# Editing a minibinder against a Paenibacillus NmrA family protein

The target is an NmrA family protein from Paenibacillus.

Target sequence: MSIVITGANGRLGSLIIQELLHHVSPDQIVACVRRMESGKSWEDQGITVRFCNYDEPASLEKAFVGASRLLFISSPHPDDTVRMRQHAHVIEAAKKANVGHIFYTSFAFPEHSDISLTHLHLATEHAIRTTGIPYTFLRNGLYMDFIEALDVNASILTGNLRIHPGSWKFNAVTRSDLGAVHRGSIIR

Starting binder sequence: DHEELMEEARKRFEDFLKEARKHLSDEVIRQARAAFQQPVRMIREDEREAERRNPRRSEDERYIDFIIFVAVLMADFLQFFQFLLEVRRRERRQ

Predicted structure:
């Protein structure tokens, strides 16, 4: 059983692999990296490394061969138009590789201090639902609650984050939304 | 099994809160603890819904899917706490 993880060298991706290693053998993990030489540390731990470039669909198709599970980490690209295109490439590659199950990090914490747009994640979830592949959306609004409780210093230190009262409402999923019956419509 | 995995995750979360207390207010710590309980409860509900929608999964597949979900939950918490610690460190330099 093979777990393929996109963005393995990103902050979130590397932390997920570390957590997985508490419970699964390294030979069950495939780390997708943008440069093969950056995967040396994973290889030294017994993890299979594959080349993945979100802008090169053929690399994704090749990387996803044999994936019983695909953990799709949202693109870190700052331009939402580019992010949408990159997400489409991943989803099409997952279809062509006949991936057994897609886990998508919806509403994940931004690695580059960018606020994740609600429209981007909802559009990605919709596209995944149309594939017919079993899926789980990891809709964690938990740290959005933390960001709302934080001092404005977090927005200043992140550098690229512009926070207005209205924009928080666009980009936030409350804990009540996570607890509502929306789970039934999201998990298919 | 699932309950052992969740108990381990809870213990690790509390260990992180002990370190986070050095840098974060008691109010933030209380909110973090409360916020962690919601995803834990929802994981169990999500697994029941997934079972109803796709009963053909093997027991091993169900367990691996649960491990993946918990791993992502813990990684999200770790990333968030690392971000908060970086914010505090930068404030001290200013």
């Amino acid at each position: 059983m093979s777990i393929v993880i996109t963005g393995a060298n990103g902050r979130l991706g590397s932390l997920i692999i570390q957590e997985l290693l508490h419970h699964v053998s390294p030979d069950q993990i495939v780390a997708c990296v943008r440069r093969m030489e950056s995967g040396k540390s994973w290889e030294d731990q017994g993890i299979t490394v594959r080349f993945c470039n979100y802008d090169e669909p053929a690399s994704l198709e090749k990387a996803f061969v044999g994936a019983s599970r695909l953990l799709f980490i949202s693109s870190p690209h700052p331009d939402d138009t580019v992010r949408m295109r990159q997400h489409a490439h991943v989803i099409e590659a997952a279809k062509k590789a006949n991936v057994g199950h897609i886990f998508y990090t919806s509403f994940a914490f931004p690695e580059h201090s960018d606020i994740s747009l609600t429209h981007l994640h909802l559009a990605t979830e919709h596209a995944i639902r149309t594939t017919g592949i079993p899926y789980t959306f990891l809709r964690n609004g938990l740290y959005m609650d933390f960001i709302e409780a934080l001092d404005v210093n977090a927005s200043i230190l992140t550098g690229n984050l512009r926070i207005h009262p209205g924009s928080w409402k666009f980009n936030a999923v409350t804990r009540s939304d996570l607890g509502a019956v929306h789970r039934g419509s999201i998990i298919r | 099994d699932h309950e052992e995995l969740m108990e381990e995750a809870r213990k690790r979360f509390e260990d992180f809160l002990k370190e986070a207390r050095k840098h974060l207010s008691d109010e933030v710590i209380r909110q973090a603890r409360a916020a962690f309980q919601q995803p834990v409860r929802m994981i169990r509900e999500d697994e029941r819904e997934a079972e109803r929608r796709n009963p053909r999964r093997s027991e091993d597949e169900r367990y691996i899917d649960f491990i993946i979900f918990v791993a992502v939950l813990m990684a999200d918490f770790l990333q968030f706490f690392q971000f908060l610690l970086e914010v505090r460190r930068r404030e001290r330099r200013q």

All structures and binding outcomes here are computed predictions, and none has been measured in an assay.

## Design 1: M42T, I68R and F69R

On binder helix 2, Met42 touches target Arg183. On helix 3, Ile68 lies against target Ile3, Arg69 and Phe103, and Phe69 against target Thr136 and Leu138. Predicted affinity after M42T, I68R and F69R stands far below that of the starting binder, which remains the working design.

The variant cannot be placed reliably on the target. Two adjacent arginines would probably be costly to bury on this largely nonpolar patch, though M42T may also contribute.

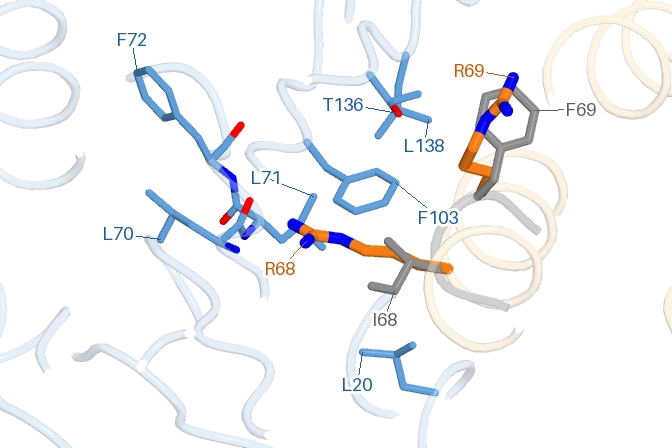
I68R and F69R are laid onto the earlier pose near target Phe103, Thr136 and Leu138, with old side chains gray, new ones orange and target residues blue. Dashes in these pictures mark polar contacts in a single prediction; the description keeps to bonds found in a majority of the models.

## Design 2: E61K and F77M

Both edits fall on binder helix 3, where Glu61 touches target Met1 and Phe77 touches target Leu142. The predicted verdict on E61K and F77M is reduced binding, so neither is kept.

Both new residues retain those partners in a shifted pose. Lys61 adds a backbone hydrogen bond to target Arg69, and Met77 reaches target Phe146, but binder Gln79 loses its hydrogen bond to the backbone of target Phe109. Positive charge near Arg69, or the missing aromatic ring, may outweigh the gains.

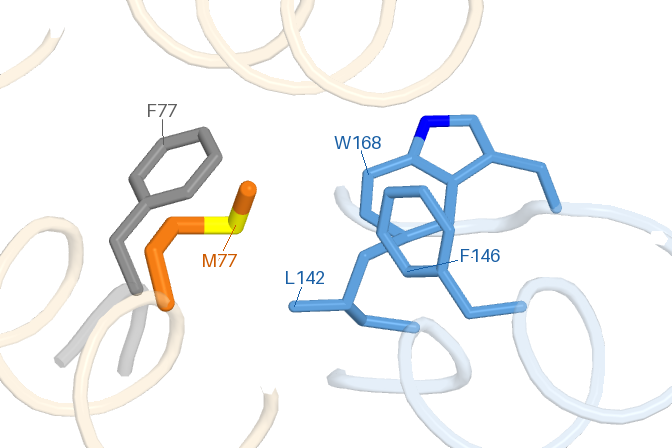
F77M is shown with target Leu142, Phe146 and Trp168.

## Design 3: R12I and E49Y

Arg12 on binder helix 1 forms a salt bridge with target Glu19, while Glu49 on helix 2 has no lasting partner on the target. Adding R12I and E49Y is expected to make binding weaker, and both are dropped.

The binder shifts, and neither new side chain settles against the target. The lost salt bridge is the likeliest cause, although R12I is not tested alone.

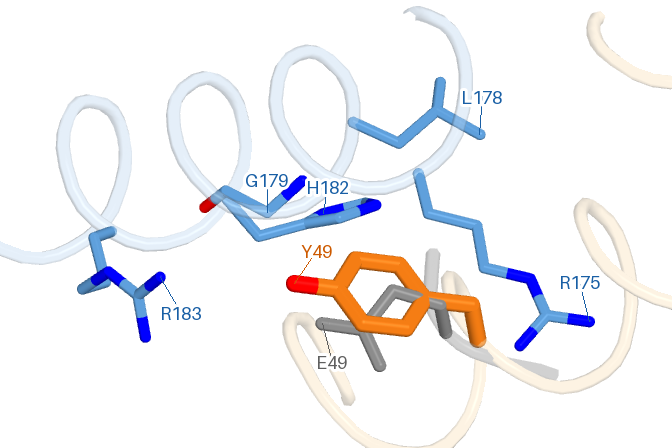
E49Y is shown near target Arg175, His182 and Arg183, with the old binder laid onto the new pose.

## Design 4: F36M, M74L and V87I

Phe36 on binder helix 2 makes no persistent target contact. On helix 3, Met74 touches target Glu19 and Val87 touches target Leu157. The F36M, M74L and V87I variant is predicted to bind worse and is set aside.

Leu74 and Ile87 keep the same partners, and Met36 gains none. The pose moves and binder Arg12 reaches target His22, but the contacts do not explain the decline.

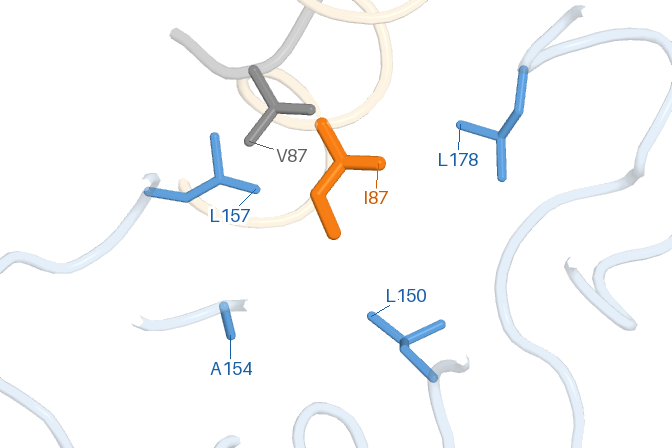
V87I is shown with target Leu150, Ala154 and Leu157.

## Design 5: E61F, D65L and A75F

Along binder helix 3, Glu61 touches target Met1, Asp65 forms a salt bridge with target Arg69 and touches Phe103, and Ala75 sits against target Leu15 and Ile16. Modelled affinity after E61F, D65L and A75F stands far below that of the working design, which is retained.

No dependable pose emerges. Leucine cannot maintain the salt bridge, and phenylalanine may be too large for the space alanine fills. Either could disrupt docking, and E61F cannot be ruled out.

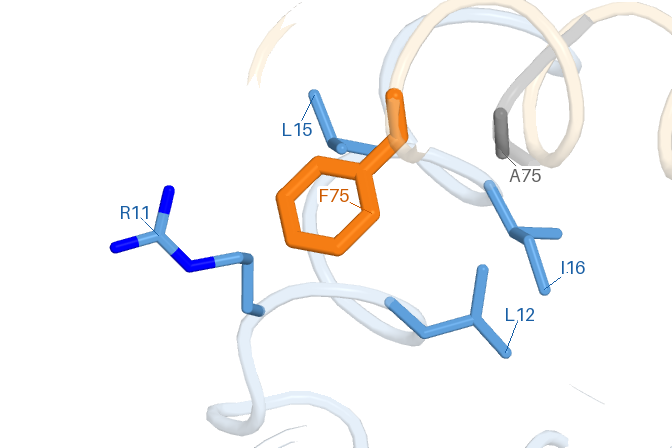
A75F is laid onto the earlier pose beside target Leu12, Leu15 and Ile16.

## Design 6: A32L and E45A

On binder helix 2, Ala32 only grazes target Phe146, and Glu45 has no regular target contact. The computed verdict on A32L and E45A is essentially unchanged binding, and neither is carried forward.

Leu32 rests more fully against Phe146 as the pose adjusts. Leucine suits an aromatic neighbor, but the added contact brings the pair no clear benefit.

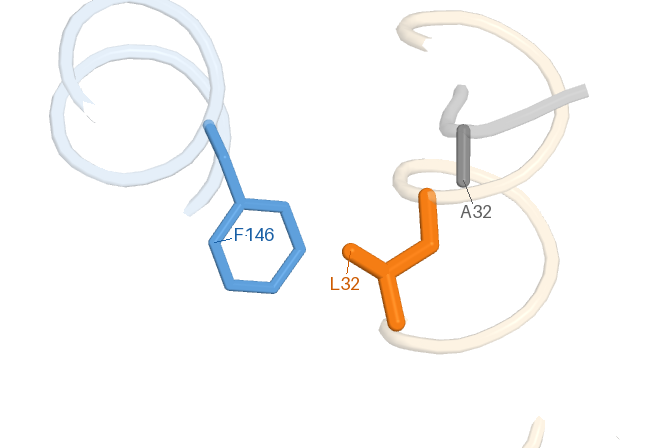
A32L is shown beside target Phe146.

## Design 7: Q79L and F83E

Gln79 on binder helix 3 touches target Arg11 and Leu12 and hydrogen bonds to the target backbone at Leu12 and Phe109. Binder Phe83 also touches Phe109. Adding Q79L and F83E should leave predicted binding about the same, so the working design stays.

In a shifted pose, Leu79 contacts target Arg11, Leu12 and Leu15, while Glu83 forms a salt bridge with Arg11 and touches target Leu161. These gains may offset the lost hydrogen bonds and aromatic contact.

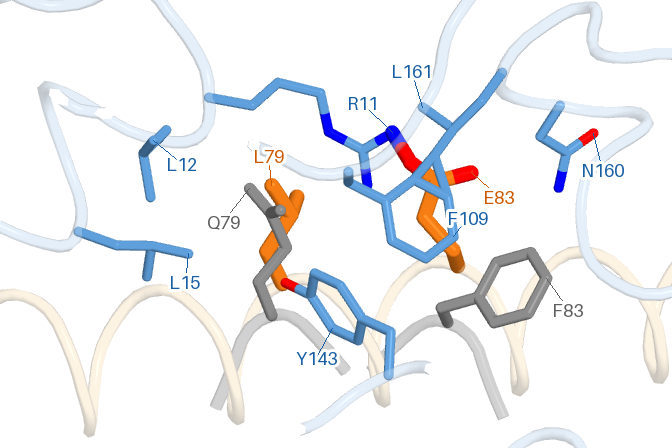
Q79L and F83E are shown with target Arg11, Leu12, Leu15, Phe109 and Leu161.

## Design 8: F69Y and D76I

On binder helix 3, Phe69 touches target Thr136 and Leu138, while Asp76 hydrogen bonds to target Asn140 and lies against Tyr143. The F69Y and D76I variant is predicted to bind much as before and is not adopted.

Tyr69 meets target Leu138 and Ala172, and Ile76 meets target Leu12, Asn140 and Phe170. The binder moves, and its Gln79 loses its hydrogen bonds to the target backbone. New nonpolar contact appears to balance the lost polar bonds.

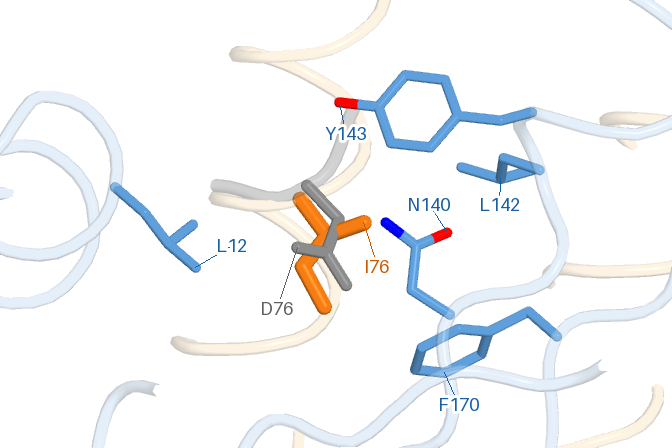
D76I is shown with target Leu12, Asn140, Tyr143 and Phe170.

## Design 9: F69L and E91L

Binder Phe69 lies against target Thr136 and Leu138, while Glu91, near the end of helix 3, has no stable target partner. Predicted affinity after F69L and E91L stands above that of the working design, and both edits are carried forward.

The pose shifts, with Leu69 against target Phe103 and Leu91 against target Ile156, although binder Gln79 loses its bond to the backbone of target Phe109. Leu69 keeps its site nonpolar and Leu91 extends the hydrophobic face of the helix, so either could account for the gain.

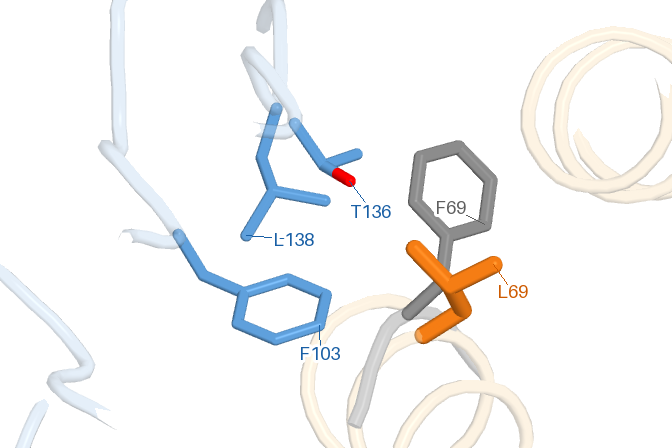
F69L is shown with target Phe103, Thr136 and Leu138.

## Design 10: R53E and D76Q

In the working design, Arg53 on helix 2 touches and hydrogen bonds to target Tyr135 but sits near the like charge of target Arg129. Binder Asp76 contacts target Tyr143, partly through a backbone hydrogen bond. The predicted verdict on R53E and D76Q is improved binding, and both join the working design.

Glu53 has no lasting target contact. Gln76 hydrogen bonds to the backbone of target Leu138 and touches target Asn140 and Phe170. Helix 2 shifts, trading contacts with target Leu142, Phe146 and Leu150 for Ile163 and Gly166. Relief of charge repulsion and glutamine's longer, neutral side chain are both plausible contributors.

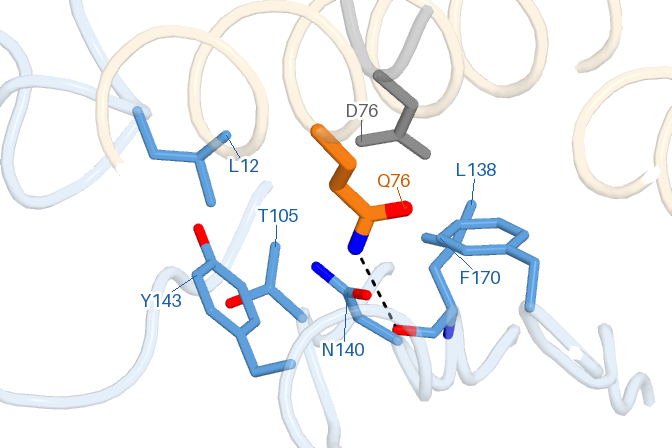
D76Q is shown with target Leu138, Asn140, Tyr143 and Phe170.

## Design 11: V28I and L91K

Val28 on binder helix 2 now touches target Ile163, and binder Leu91 touches target Ser155 and Ile156. Adding V28I and L91K is expected to make binding much weaker, so both are discarded.

Ile28 only brushes target Leu161, and Lys91 scarcely reaches target Thr158. The pose changes, and binder Gln31 loses its hydrogen bonds to the target backbone, although others form along helix 3. Lysine probably suits the nonpolar site poorly, but extra bulk at binder position 28 may also matter.

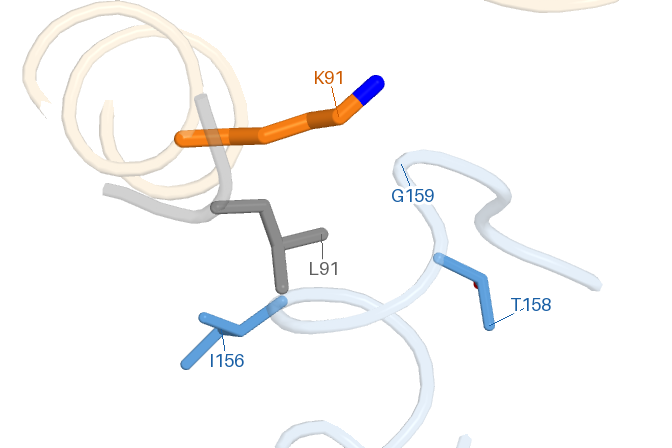
L91K is shown near target Ile156 and Thr158, with the old binder laid onto the new pose.

## Design 12: Q31L, I64F and M74K

Gln31 on binder helix 2 hydrogen bonds to the target backbone at Gly166 and Trp168. On helix 3, Ile64 touches target Met1 and Ile3, and Met74 touches target Glu19. The Q31L, I64F and M74K variant is predicted to bind far worse and is not kept.

Leu31 touches target Phe146 and Trp168, Phe64 spreads onto target Ser2, Val24 and Arg69, and Lys74 forms a salt bridge with Glu19. However, leucine cannot make glutamine's hydrogen bonds, and binder Pro39 and Leu73 leave target Phe170. Those losses, or displacement by the larger ring, may outweigh the new contacts.

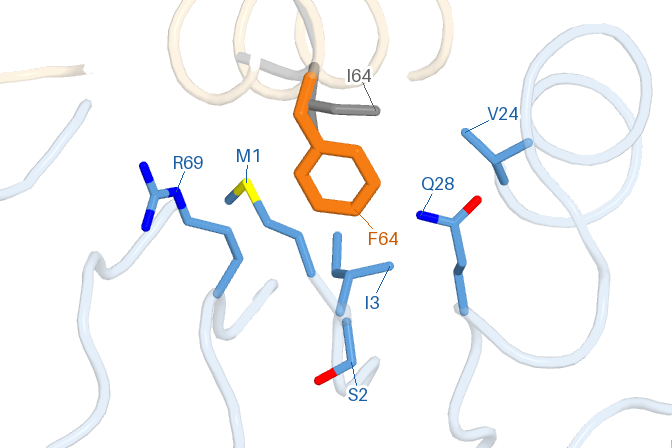
I64F is shown with target Met1, Ile3, Val24 and Arg69.

## Design 13: P39S, A50I and D60E

Pro39 on binder helix 2 touches target Phe170. Neither Ala50 on that helix nor Asp60 on helix 3 consistently reaches the target. Computed affinity after P39S, A50I and D60E stands above that of the working design, and all three are kept.

Ile50 lies against target Phe103 and Thr136, Glu60 reaches target Met1, and Ser39 skims target Leu142. Helix 2 leaves target Ile163 and regains Phe146. The longer side chains may fill unused space, and removing proline may relax the helix, but these effects cannot be separated.

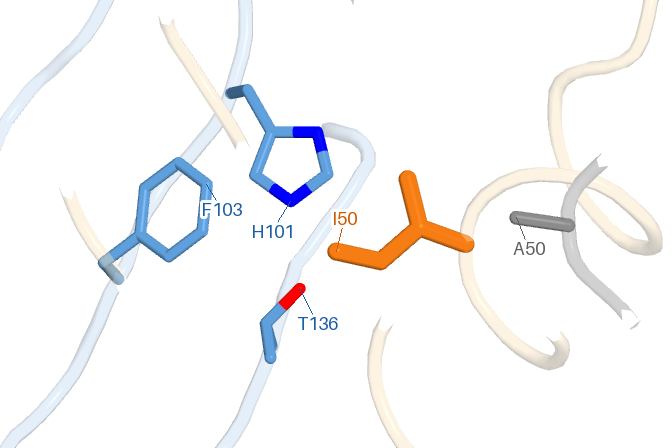
A50I is shown near target His101, Phe103 and Thr136, with the old binder laid onto the new pose.

## Design 14: N54Y and Y63N

Asn54, in a binder loop, touches target Pro134, while Tyr63 on helix 3 makes marginal contact with target His23. The modelled verdict on N54Y and Y63N is roughly unchanged binding, so neither is adopted.

Tyr54 touches target His101 and Pro134 and hydrogen bonds to the backbone of target Tyr135, while Asn63 finds no steady partner. A gain and a loss may cancel, or both positions may matter little.

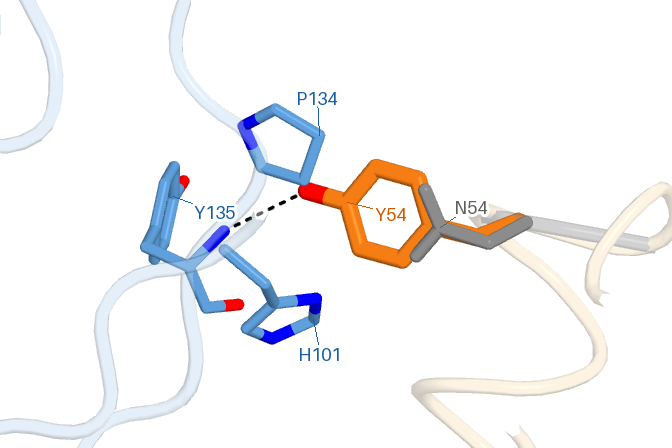
N54Y is shown with target His101, Pro134 and Tyr135.

## Design 15: L78Y and R92H

On binder helix 3, Leu78 rests against target Leu15, and Arg92 has no persistent target contact. Adding L78Y and R92H should make little difference to predicted binding, and the working design stays.

Tyr78 keeps Leu15 and also reaches target Glu19, while His92 gains no partner. Position 78 seems to have room for a ring without needing one.

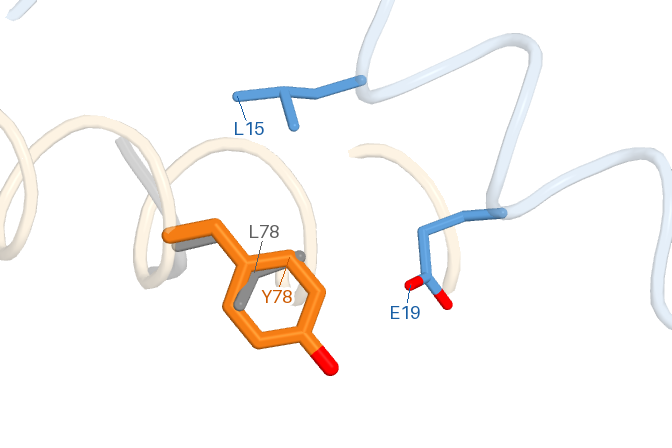
L78Y is shown with target Leu15 and Glu19.

## Design 16: A71Y and L91K

Ala71 on binder helix 3 sits against target Glu19 and Leu20, and binder Leu91 now touches target Ile187. The A71Y and L91K variant is predicted to bind far worse, and both edits are dropped.

Tyr71 hydrogen bonds to target His23 but loses Leu20, and Lys91 only grazes target Ile156. The binder shifts, losing contacts with target Pro134 and Thr136. Tyrosine may wedge the helices apart. L91K appears in both this large decline and design 11, which makes it suspect, though it is never tested alone.

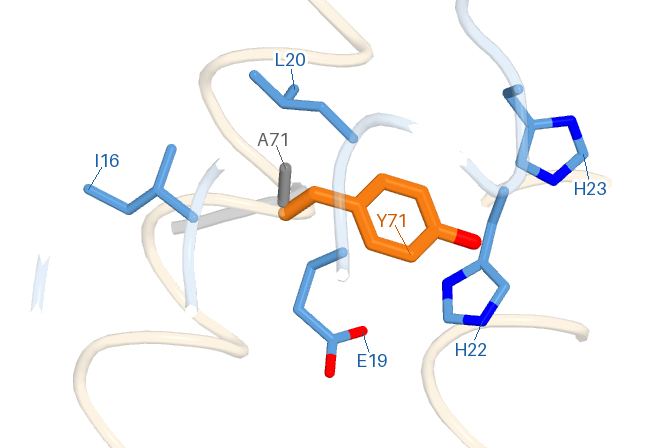
A71Y is shown with target Glu19, Leu20 and His23.

## The final design

Design 13 is the best overall, carrying P39S, A50I, R53E, D60E, F69L, D76Q and E91L. It is predicted to bind far better than the starting binder, and its interface is modelled with confidence.

Final sequence: DHEELMEEARKRFEDFLKEARKHLSDEVIRQARAAFQQSVRMIREDEREIERENPRRSEEERYIDFIILVAVLMAQFLQFFQFLLEVRRRLRRQ

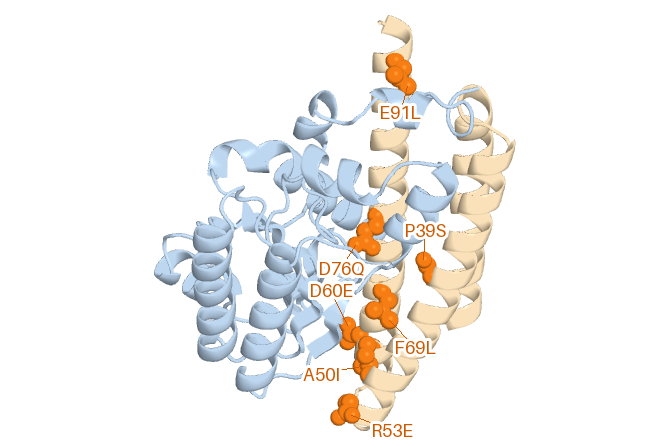
The final complex shows the target in pale blue and the binder in pale orange, with side chains that differ from the start as orange spheres.

## What this target wants from a binder

The predictions favor a largely nonpolar face on binder helix 3. Its Ile64, Ile68, Leu69 and Val72 cover the target strands around Ile3, Leu71, Phe103 and Leu138, while small binder residues at 71 and 75 fit against the target helix spanning Leu15 to Leu20. Binder Phe77, Phe80 and Leu84, joined by Val28 and Ala32, cover the target from Leu142 to Leu150. Hydrophobic side chains at binder positions 50 and 91 extend the interface, though each arrives alongside other edits.

The favored design also keeps salt bridges from binder Arg12 to target Glu19 and from binder Glu61 and Asp65 to target Arg69. It places neutral Gln76 beside target Asn140 and Tyr143 and has no positive charge at position 53.

As far as grouped edits can show, the predictions argue against positive charge at binder positions 61, 68, 69 and 91, large rings at 71 and 75, and removing the salt bridges at 12 and 65.